# Shaping a minibinder for a universal stress protein

The target, a universal stress protein from Actinospica: MMPTSIGRVIVGVDGSPGSLHALRRAVEFSRAWRAPLYPVLAWTPPGGESTARLRPVPELERDWWQSAEHRLNAAFEEGLGAVPIDIDCEPQVVRGPAGAALVDVADQPDDLIVVGSGRHGVFHRLTHCHVAGYCIAHADCSVFVVPPPPLAGTPRHLRHRKRLAA

The starting binder, 70 residues long: MPDFDIIIKLKKSQANMLLALPDRAVAETLKEAVERAESDGMIIARIDEEKGEITLFDEDGNILDKRPIR

The predicted pose of the binder on its target:
């Protein structure tokens, strides 16, 4: 039996189409290496961490936590339909910026971080720069940045032909 | 600037993980390039599907290799 080069697959999930695509890719990696899957949804207080620390309101924090859990469950349903029964899956909800949360969870050298990229609009690029860029810069383990799915109405054939024509 | 389709950060010792990529040509091209690269640290591989090429960088951003996908 060949030893695996990947011990755990840690994937960033925020419910966006890009993160759902990353989740599906992470499942494929988890199967290929028979490595447990750690989906991570990170959240921060909507008004900012500084304000939340100055005026902590436990009921609000509970609501934010519950919202994060609902988003993670919804992402599983939308991205996968069902949790695959052939892999160990340990979903996690973490408070903090997503890039830092992923790097903190991925604390083993044979970990693989899987994150989506943002190719849609300026907002998606800013999201990509924050999370994927942070992971590339700070992770001591492998990082795989998954491209977003093709734009709606853009046939895969046309993208493939553009690549070949170049 | 063209968007890269895939970005992968890895060590040379982890090149076998690239065989799990669905596109065999990309997987084999990247694995060969990573194994040949002159780097003691992590390698950052970028795949430009529009141009059909890969680029390898070191952690400082220096280009280690650039080649077409075969």
């Amino acid at each position: 039996m060949m030893p695996t080069s990947i011990g755990r697959v840690i994937v960033g999930v925020d419910g966006s189409p890009g993160s759902l695509h990353a989740l599906r890719r992470a499942v494929e990696f988890s199967r290929a290496w028979r490595a447990p899957l750690y989906p991570v949804l990170a959240w921060t207080p909507p008004g900012g961490e500084s304000t939340a620390r100055l005026r902590p309101v436990p009921e609000l924090e509970r609501d934010w936590w519950q919202s994060a859990e609902h988003r993670l469950n919804a992402a599983f349903e939308e991205g996968l339909g069902a949790v695959p029964i052939d892999i160990d899956c340990e979903p996690q909800v973490v408070r903090g910026p997503a890039g830092a949360a992923l790097v903190d969870v991925a604390d083993q050298p044979d970990d693989l971080i899987v994150v989506g990229s943002g190719r849609h609009g300026v907002f998606h690029r800013l999201t990509h720069c924050h999370v994927a860029g942070y992971c590339i810069a700070h992770a001591d383990c492998s990082v795989f940045v998954v491209p977003p799915p093709p734009l709606a109405g853009t046939p895969r054939h046309l993208r493939h032909r553009k690549r070949l024509a170049a | 600037m063209p968007d890269f389709d895939i970005i992968i950060k890895l060590k040379k010792s982890q090149a076998n993980m690239l065989l799990a990529l669905p596109d065999r040509a990309v997987a084999e091209t990247l694995k060969e390039a990573v194994e040949r690269a002159e780097s003691d640290g992590m390698i950052i591989a970028r795949i430009d599907e529009e141009k059909g090429e890969i680029t390898l960088f070191d952690e400082d951003g220096n280009i280690l290799d650039k080649r077409p996908i075969r």

The site centres on the target strand running from S142 to V145. The binder's first strand pairs with it, with backbone hydrogen bonds from binder I7 to target V145 and from binder K9 to target V143. The binder's first helix covers a neighbouring hydrophobic patch that includes target F29, W33 and L112.

All structures and binding effects described here are computed, not measured. Each design is made from, and compared with, the best so far, called the reference. Replacements always refer to binder positions.

## Design 1: I44K

What happens when lysine replaces an isoleucine in the binder's second strand?

Result: The design scores below the reference and is dropped. Binder I44 rests against target I136, whereas lysine only grazes it, and the binder shifts. A flexible, charged side chain is probably a poorer partner for this hydrophobic spot.

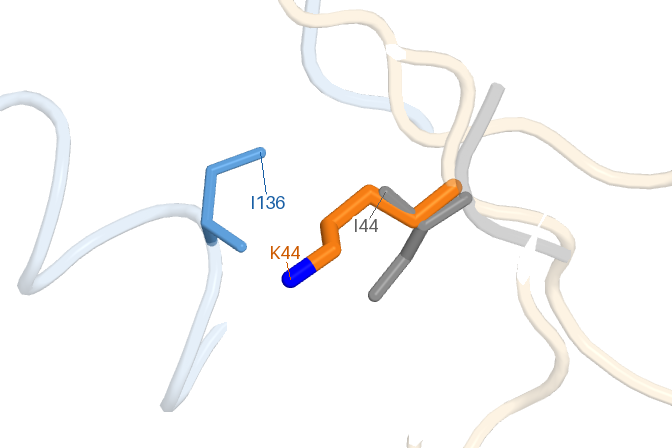
I44K beside target I136, with the old side chain gray, the new one orange and the target blue. In every panel, a dashed line is a polar contact in that particular model; the text goes by what most predictions agree on, which may be fewer bonds.

## Design 2: I8Q+K11R

How does the binder fare with glutamine in its first strand and arginine in the following loop?

Result: The calculation strongly disfavors the pair, and the reference stays. Binder I8 lies against target F144 in the reference, while K11 has no stable partner. The variant cannot be placed reliably. Putting a polar group against the aromatic ring is the likelier cause, but the replacements are not tested separately.

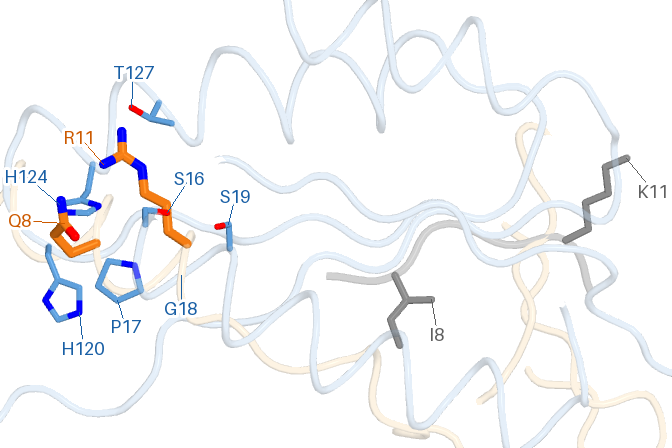
I8Q+K11R laid onto the earlier design's pose, with target S16 to S19, H120, H124 and T127.

## Design 3: K9R+E49D

Do two replacements that preserve charge, one in the first strand and one in a loop, make a difference?

Result: This design is far inferior by the score and is discarded. In the reference, the side chain of binder K9 hydrogen-bonds to the backbone of target I136 and A139, while binder E49 makes no lasting contact. No dependable binding arrangement emerges for the variant. Arginine's broad tip may not fit where lysine's compact amine does, though E49D could contribute.

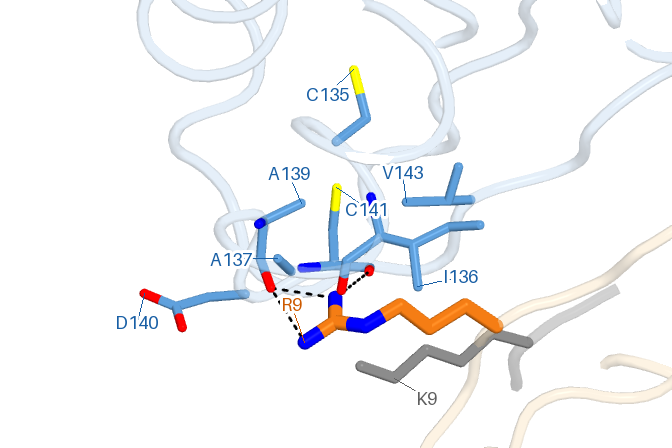
K9R with target residues including I136, A139 and V143.

## Design 4: E50W

What does a large aromatic side chain do at loop position 50?

Result: The design scores about level with the reference, which is retained. The binder shifts, but neither glutamate nor tryptophan engages the target steadily, so the added surface apparently goes unused.

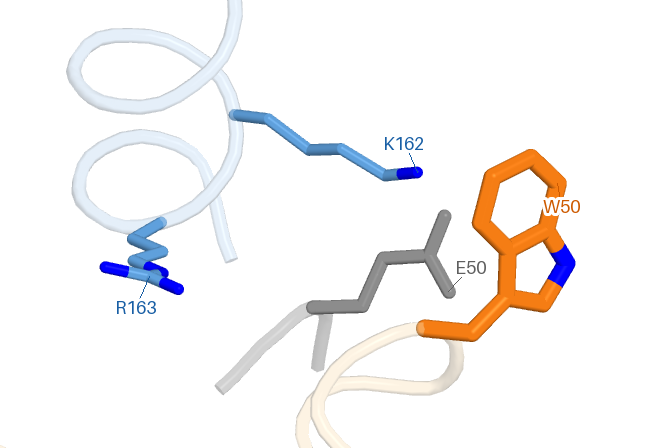
E50W with target K162 and R163.

## Design 5: I8F

How does phenylalanine compare with isoleucine at position 8 of the first strand?

Result: The modelled interaction gets weaker, so I8 stays. Both side chains meet target F144, but with phenylalanine the binder moves and its M42 leaves target C141. The larger ring may disturb how the binder sits.

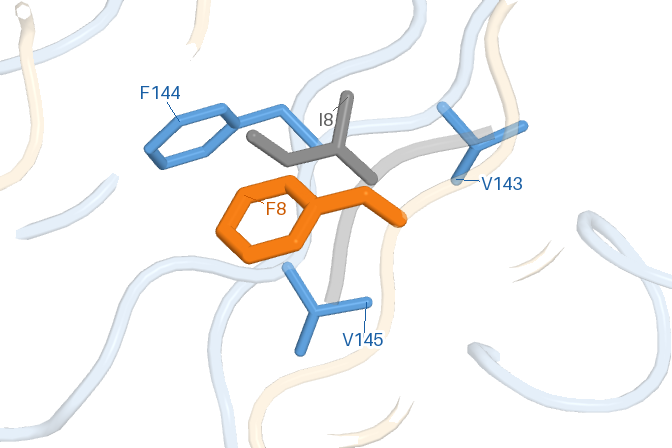
I8F with target V143, F144 and V145.

## Design 6: I7E+A20M

What follows from glutamate in the first strand and methionine in the first helix?

Result: The pair is expected to help and becomes the reference. Binder E7 keeps the backbone pairing with target V145 and the packing against I136 and V145. Where binder A20 touches target F29 and W33, M20 also reaches E28 and A32, and its backbone hydrogen-bonds to target R25. Binder Q14 also gains a hydrogen bond to the backbone of target S5. Fuller coverage of the target helix is a plausible explanation, although this design cannot divide the credit.

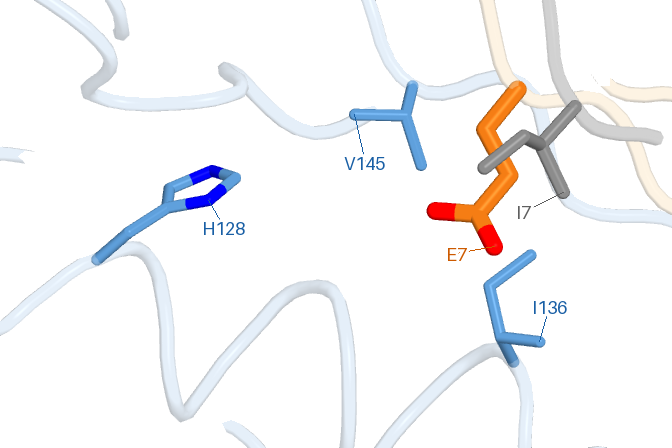
I7E with target H128, I136 and V145.

## Design 7: D3Q+P22W

What if glutamine enters near the binder's N terminus and tryptophan replaces the proline after its first helix?

Result: The combination is inferior by the score and is set aside. Binder position 3 has no steady partner either way. P22 skims target R25, while W22 lies against target P150, but binder Q14 loses target S5 and binder M17 loses target I6. The new contact seems not to repay those losses.

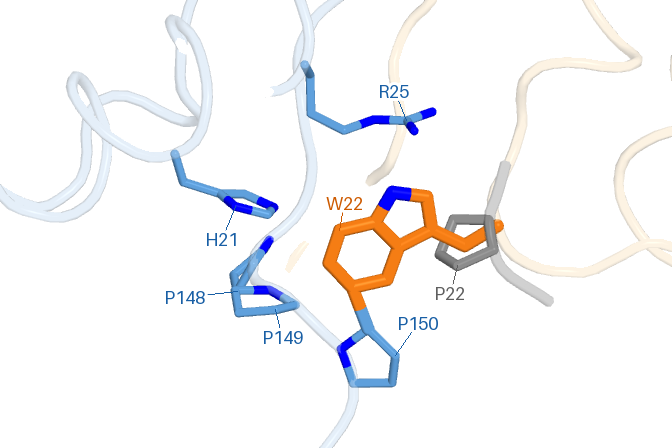
P22W with target H21, R25 and P148 to P150.

## Design 8: E49N

Does removing the negative charge at loop position 49 matter?

Result: The modelled interaction is essentially unchanged, and E49 stays. A glancing contact with target R156 gives way to an equally faint one with target L164. Binder M20 loses its hydrogen bond to target R25 at no evident cost.

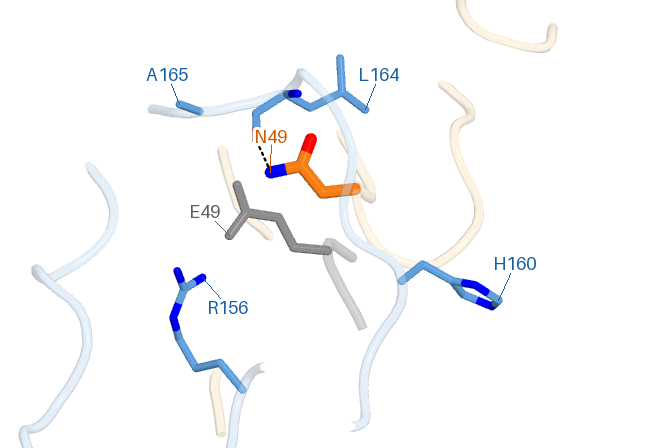
E49N with target R156, H160, L164 and A165.

## Design 9: M20L+E49S

How do leucine at helix position 20 and serine at loop position 49 perform?

Result: They score below the reference and are not kept. Binder L20 still meets target F29, A32 and W33 but no longer E28, and binder S49 loses the faint touch on target R156. Binder Q14 moves from target S5 to T4. Since E49N is neutral, leucine's shorter, branched shape is the likelier cause.

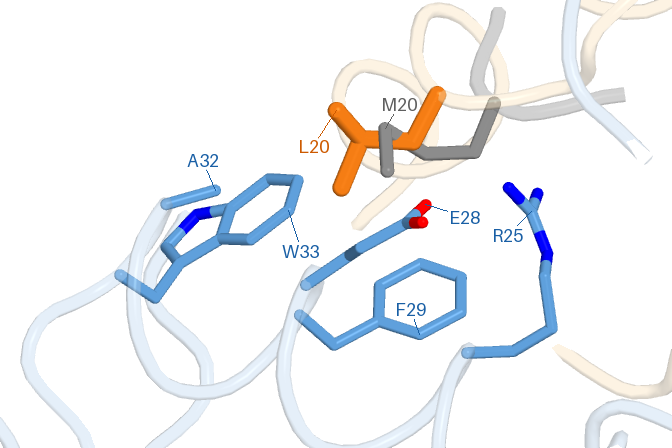
M20L with target R25, E28, F29, A32 and W33.

## Design 10: K9H+M42N

What is the effect of histidine at strand position 9 with asparagine at loop position 42?

Result: The modelled interaction gets much weaker, and the reference stands. The binder sits differently. Its H9 keeps the backbone pairing with target V143 but lacks lysine's hydrogen bonds to target I136 and A139. Binder N42 gives up methionine's contact with target C141. Either loss could matter.

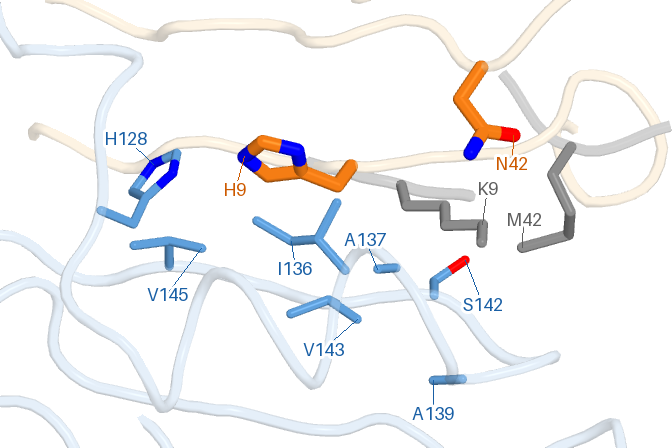
K9H+M42N with target residues including I136, A139, S142 and V143.

## Design 11: K9L

What happens when position 9 alone changes, to leucine?

Result: The replacement is expected to hurt greatly, so K9 stays. The calculation finds no convincing placement for this binder. Leucine is hydrophobic like lysine's stem, but its side chain cannot hydrogen-bond to the backbone of target I136 and A139, suggesting that lysine's amine helps anchor the binder.

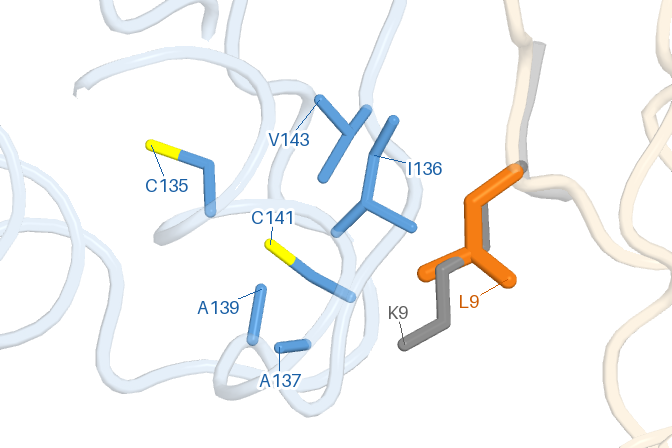
K9L with target residues including I136, A139, C141 and V143.

## Design 12: I6Y+E49L

How does the binder respond to tyrosine in its first strand and leucine at loop position 49?

Result: The design is superior by the score and becomes the reference. Binder I6 only brushes target P147 in the outgoing reference, whereas Y6 settles against both F144 and P147. Binder L49 trades a marginal contact with target R156 for packing against target L164. Aromatic rings often pack well on proline, and leucines on each other, so either may help, even as binder Q14 loses its hydrogen bond to target S142.

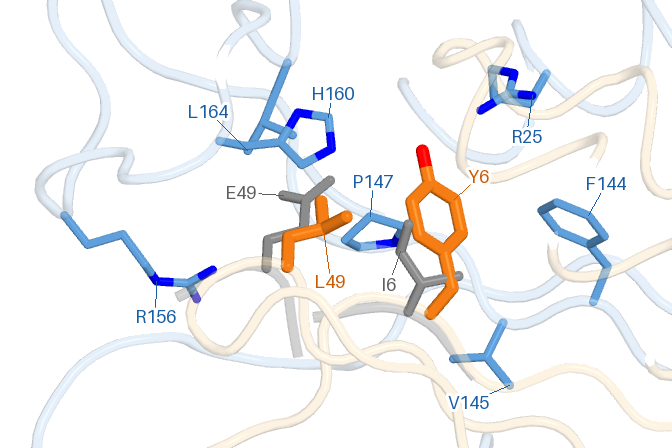
I6Y+E49L with target residues including F144, P147, R156 and L164.

## Design 13: E7D+L49Y

What comes of a shorter acid at strand position 7 and tyrosine at loop position 49?

Result: The calculation has no clear preference, so the reference remains. Binder D7 keeps its backbone bond to target V145 but loses target I136, and binder Y49 does not hold target L164. Neither lost contact appears essential.

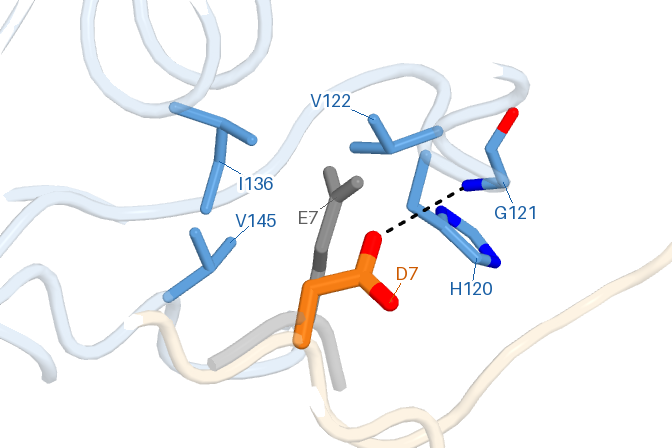
E7D with target H120 to V122, I136 and V145.

## Design 14: D23Y+I69L

Do tyrosine in the loop after the first helix and leucine near the binder's C terminus alter the prediction?

Result: The design scores about the same and is not adopted. Neither position has a stable target contact before or after, which fits the lack of effect.

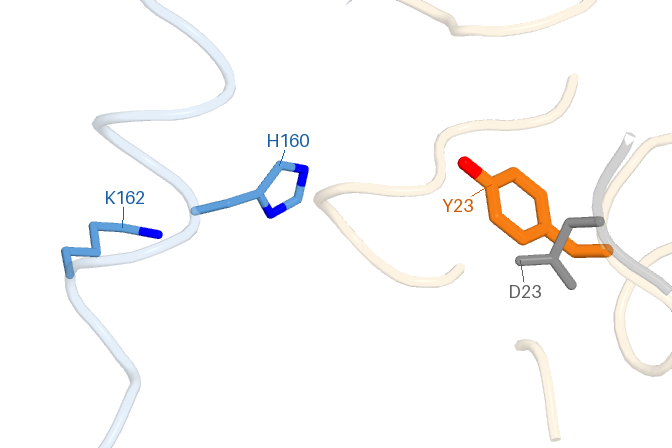
D23Y with target H160 and K162.

## Design 15: K11P

What does proline do in the loop between the binder's first strand and first helix?

Result: The modelled interaction gets stronger, making this the reference. Binder K11 hardly reaches target P109, while P11 rests on target M2. Binder S13 now hydrogen-bonds to the backbone of target P3 and touches T4, and the backbone of binder K9 bonds to target S142. Proline restricts backbone motion and may hold the loop in a shape that suits the target's N terminus.

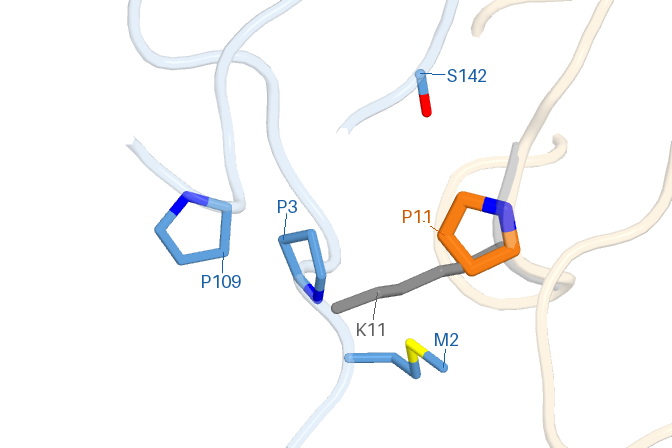
K11P with target M2, P3, P109 and S142.

## Design 16: I8F+M42S

How does phenylalanine at strand position 8 fare alongside serine at loop position 42?

Result: The pair scores far below the reference and is dropped. Binder F8 still meets target F144, but binder S42 lacks methionine's contact with target C141. Binder P11 and S13 also lose their packing on target M2 and T4. I8F alone is disfavored in design 5. Serine may add to the cost, though the two designs have different references.

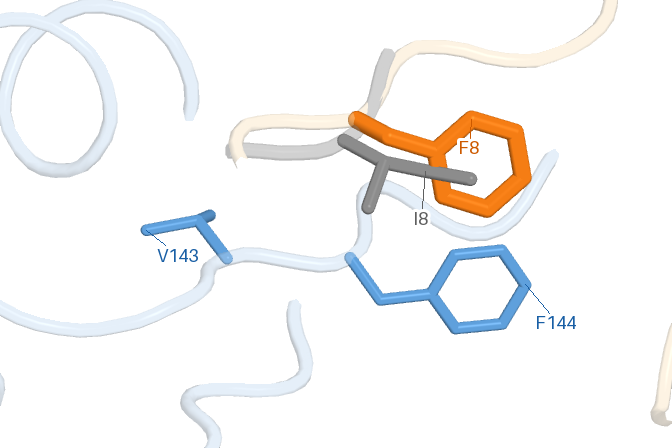
I8F with target V143 and F144.

## Design 17: K9D+M17A

What if aspartate takes strand position 9 and alanine takes helix position 17?

Result: The calculation heavily disfavors this design, leaving the reference in place. No trustworthy complex is predicted. Aspartate cannot donate lysine's hydrogen bonds to the target backbone, and alanine is probably too small to cover target I6, F29, W33 and L112 as binder M17 does. Their separate costs are unknown.

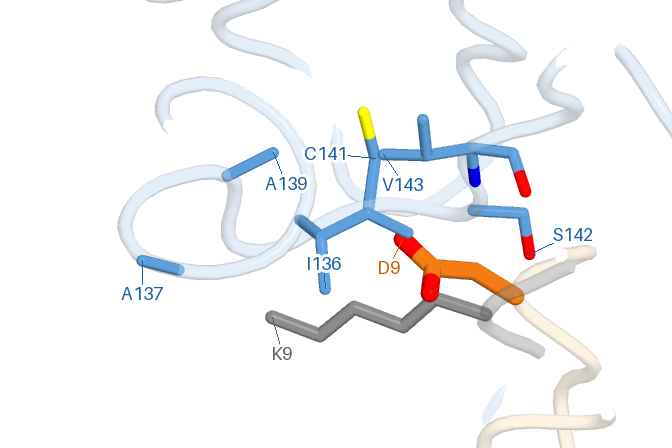
K9D laid onto the earlier design's pose, with target residues including I136, A139 and V143.

## Design 18: Y6V+P11K

What happens with valine at strand position 6 and lysine at loop position 11?

Result: The pair is expected to hurt considerably and is not kept. Binder V6 retains target P147 but loses F144. Binder K11 leaves target M2, and the contacts of binder S13 with target P3 and T4 disappear, as does the bond from binder K9 to target S142. This mirrors design 15, supporting a role for proline, while losing the tyrosine ring may add to the effect.

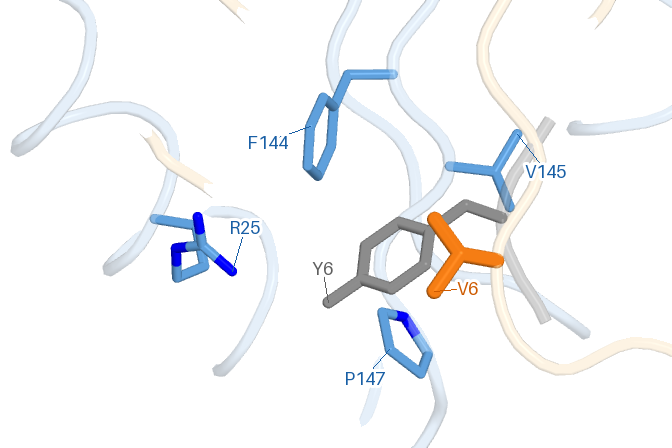
Y6V with target R25, F144, V145 and P147.

## The final design: I6Y+I7E+K11P+A20M+E49L

Design 15 is the best overall. It scores far above the starting binder, and its interface is predicted with confidence.

Its sequence: MPDFDYEIKLPKSQANMLLMLPDRAVAETLKEAVERAESDGMIIARIDLEKGEITLFDEDGNILDKRPIR

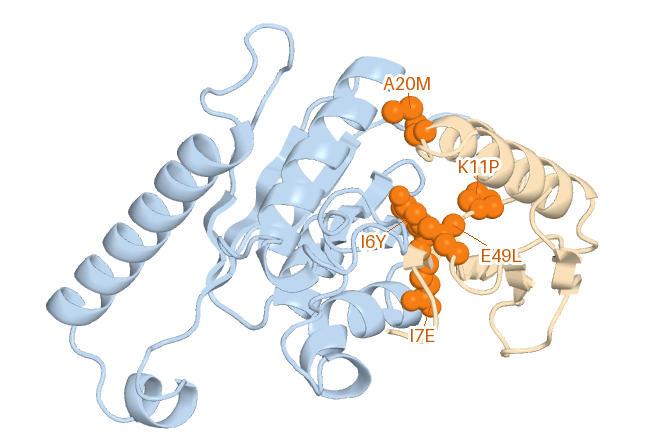
The whole final complex, with the target pale blue, the binder pale orange and side chains that differ from the start as orange spheres.

## What this target wants from a binder

The predictions favor a binder strand whose positions 7 and 9 pair with the backbone of target V145 and V143. Position 7 appears tolerant, keeping that pairing as isoleucine, glutamate or aspartate. At position 9 they favor lysine, whose amine reaches the backbone of target I136 and A139. Every design that replaces it scores far lower, although only leucine is tested alone.

Around that strand, the favored binder offers fitted hydrophobic side chains: I8 on target F144, M42 on target C141 and I44 on target I136. Methionines at binder positions 17 and 20 cover the patch around target F29, and binder Y6 spans target F144 and P147. The evidence for positions 6, 17, 20 and 42 comes only from paired replacements. Proline at binder position 11, beside the target's N terminus, is favored in its own right.

Binder positions 23, 49, 50 and 69 appear to matter little among the replacements tried. The predictions argue against lysine at position 44, a bulkier ring at position 8, and probably small or polar side chains at positions 8, 17 and 42.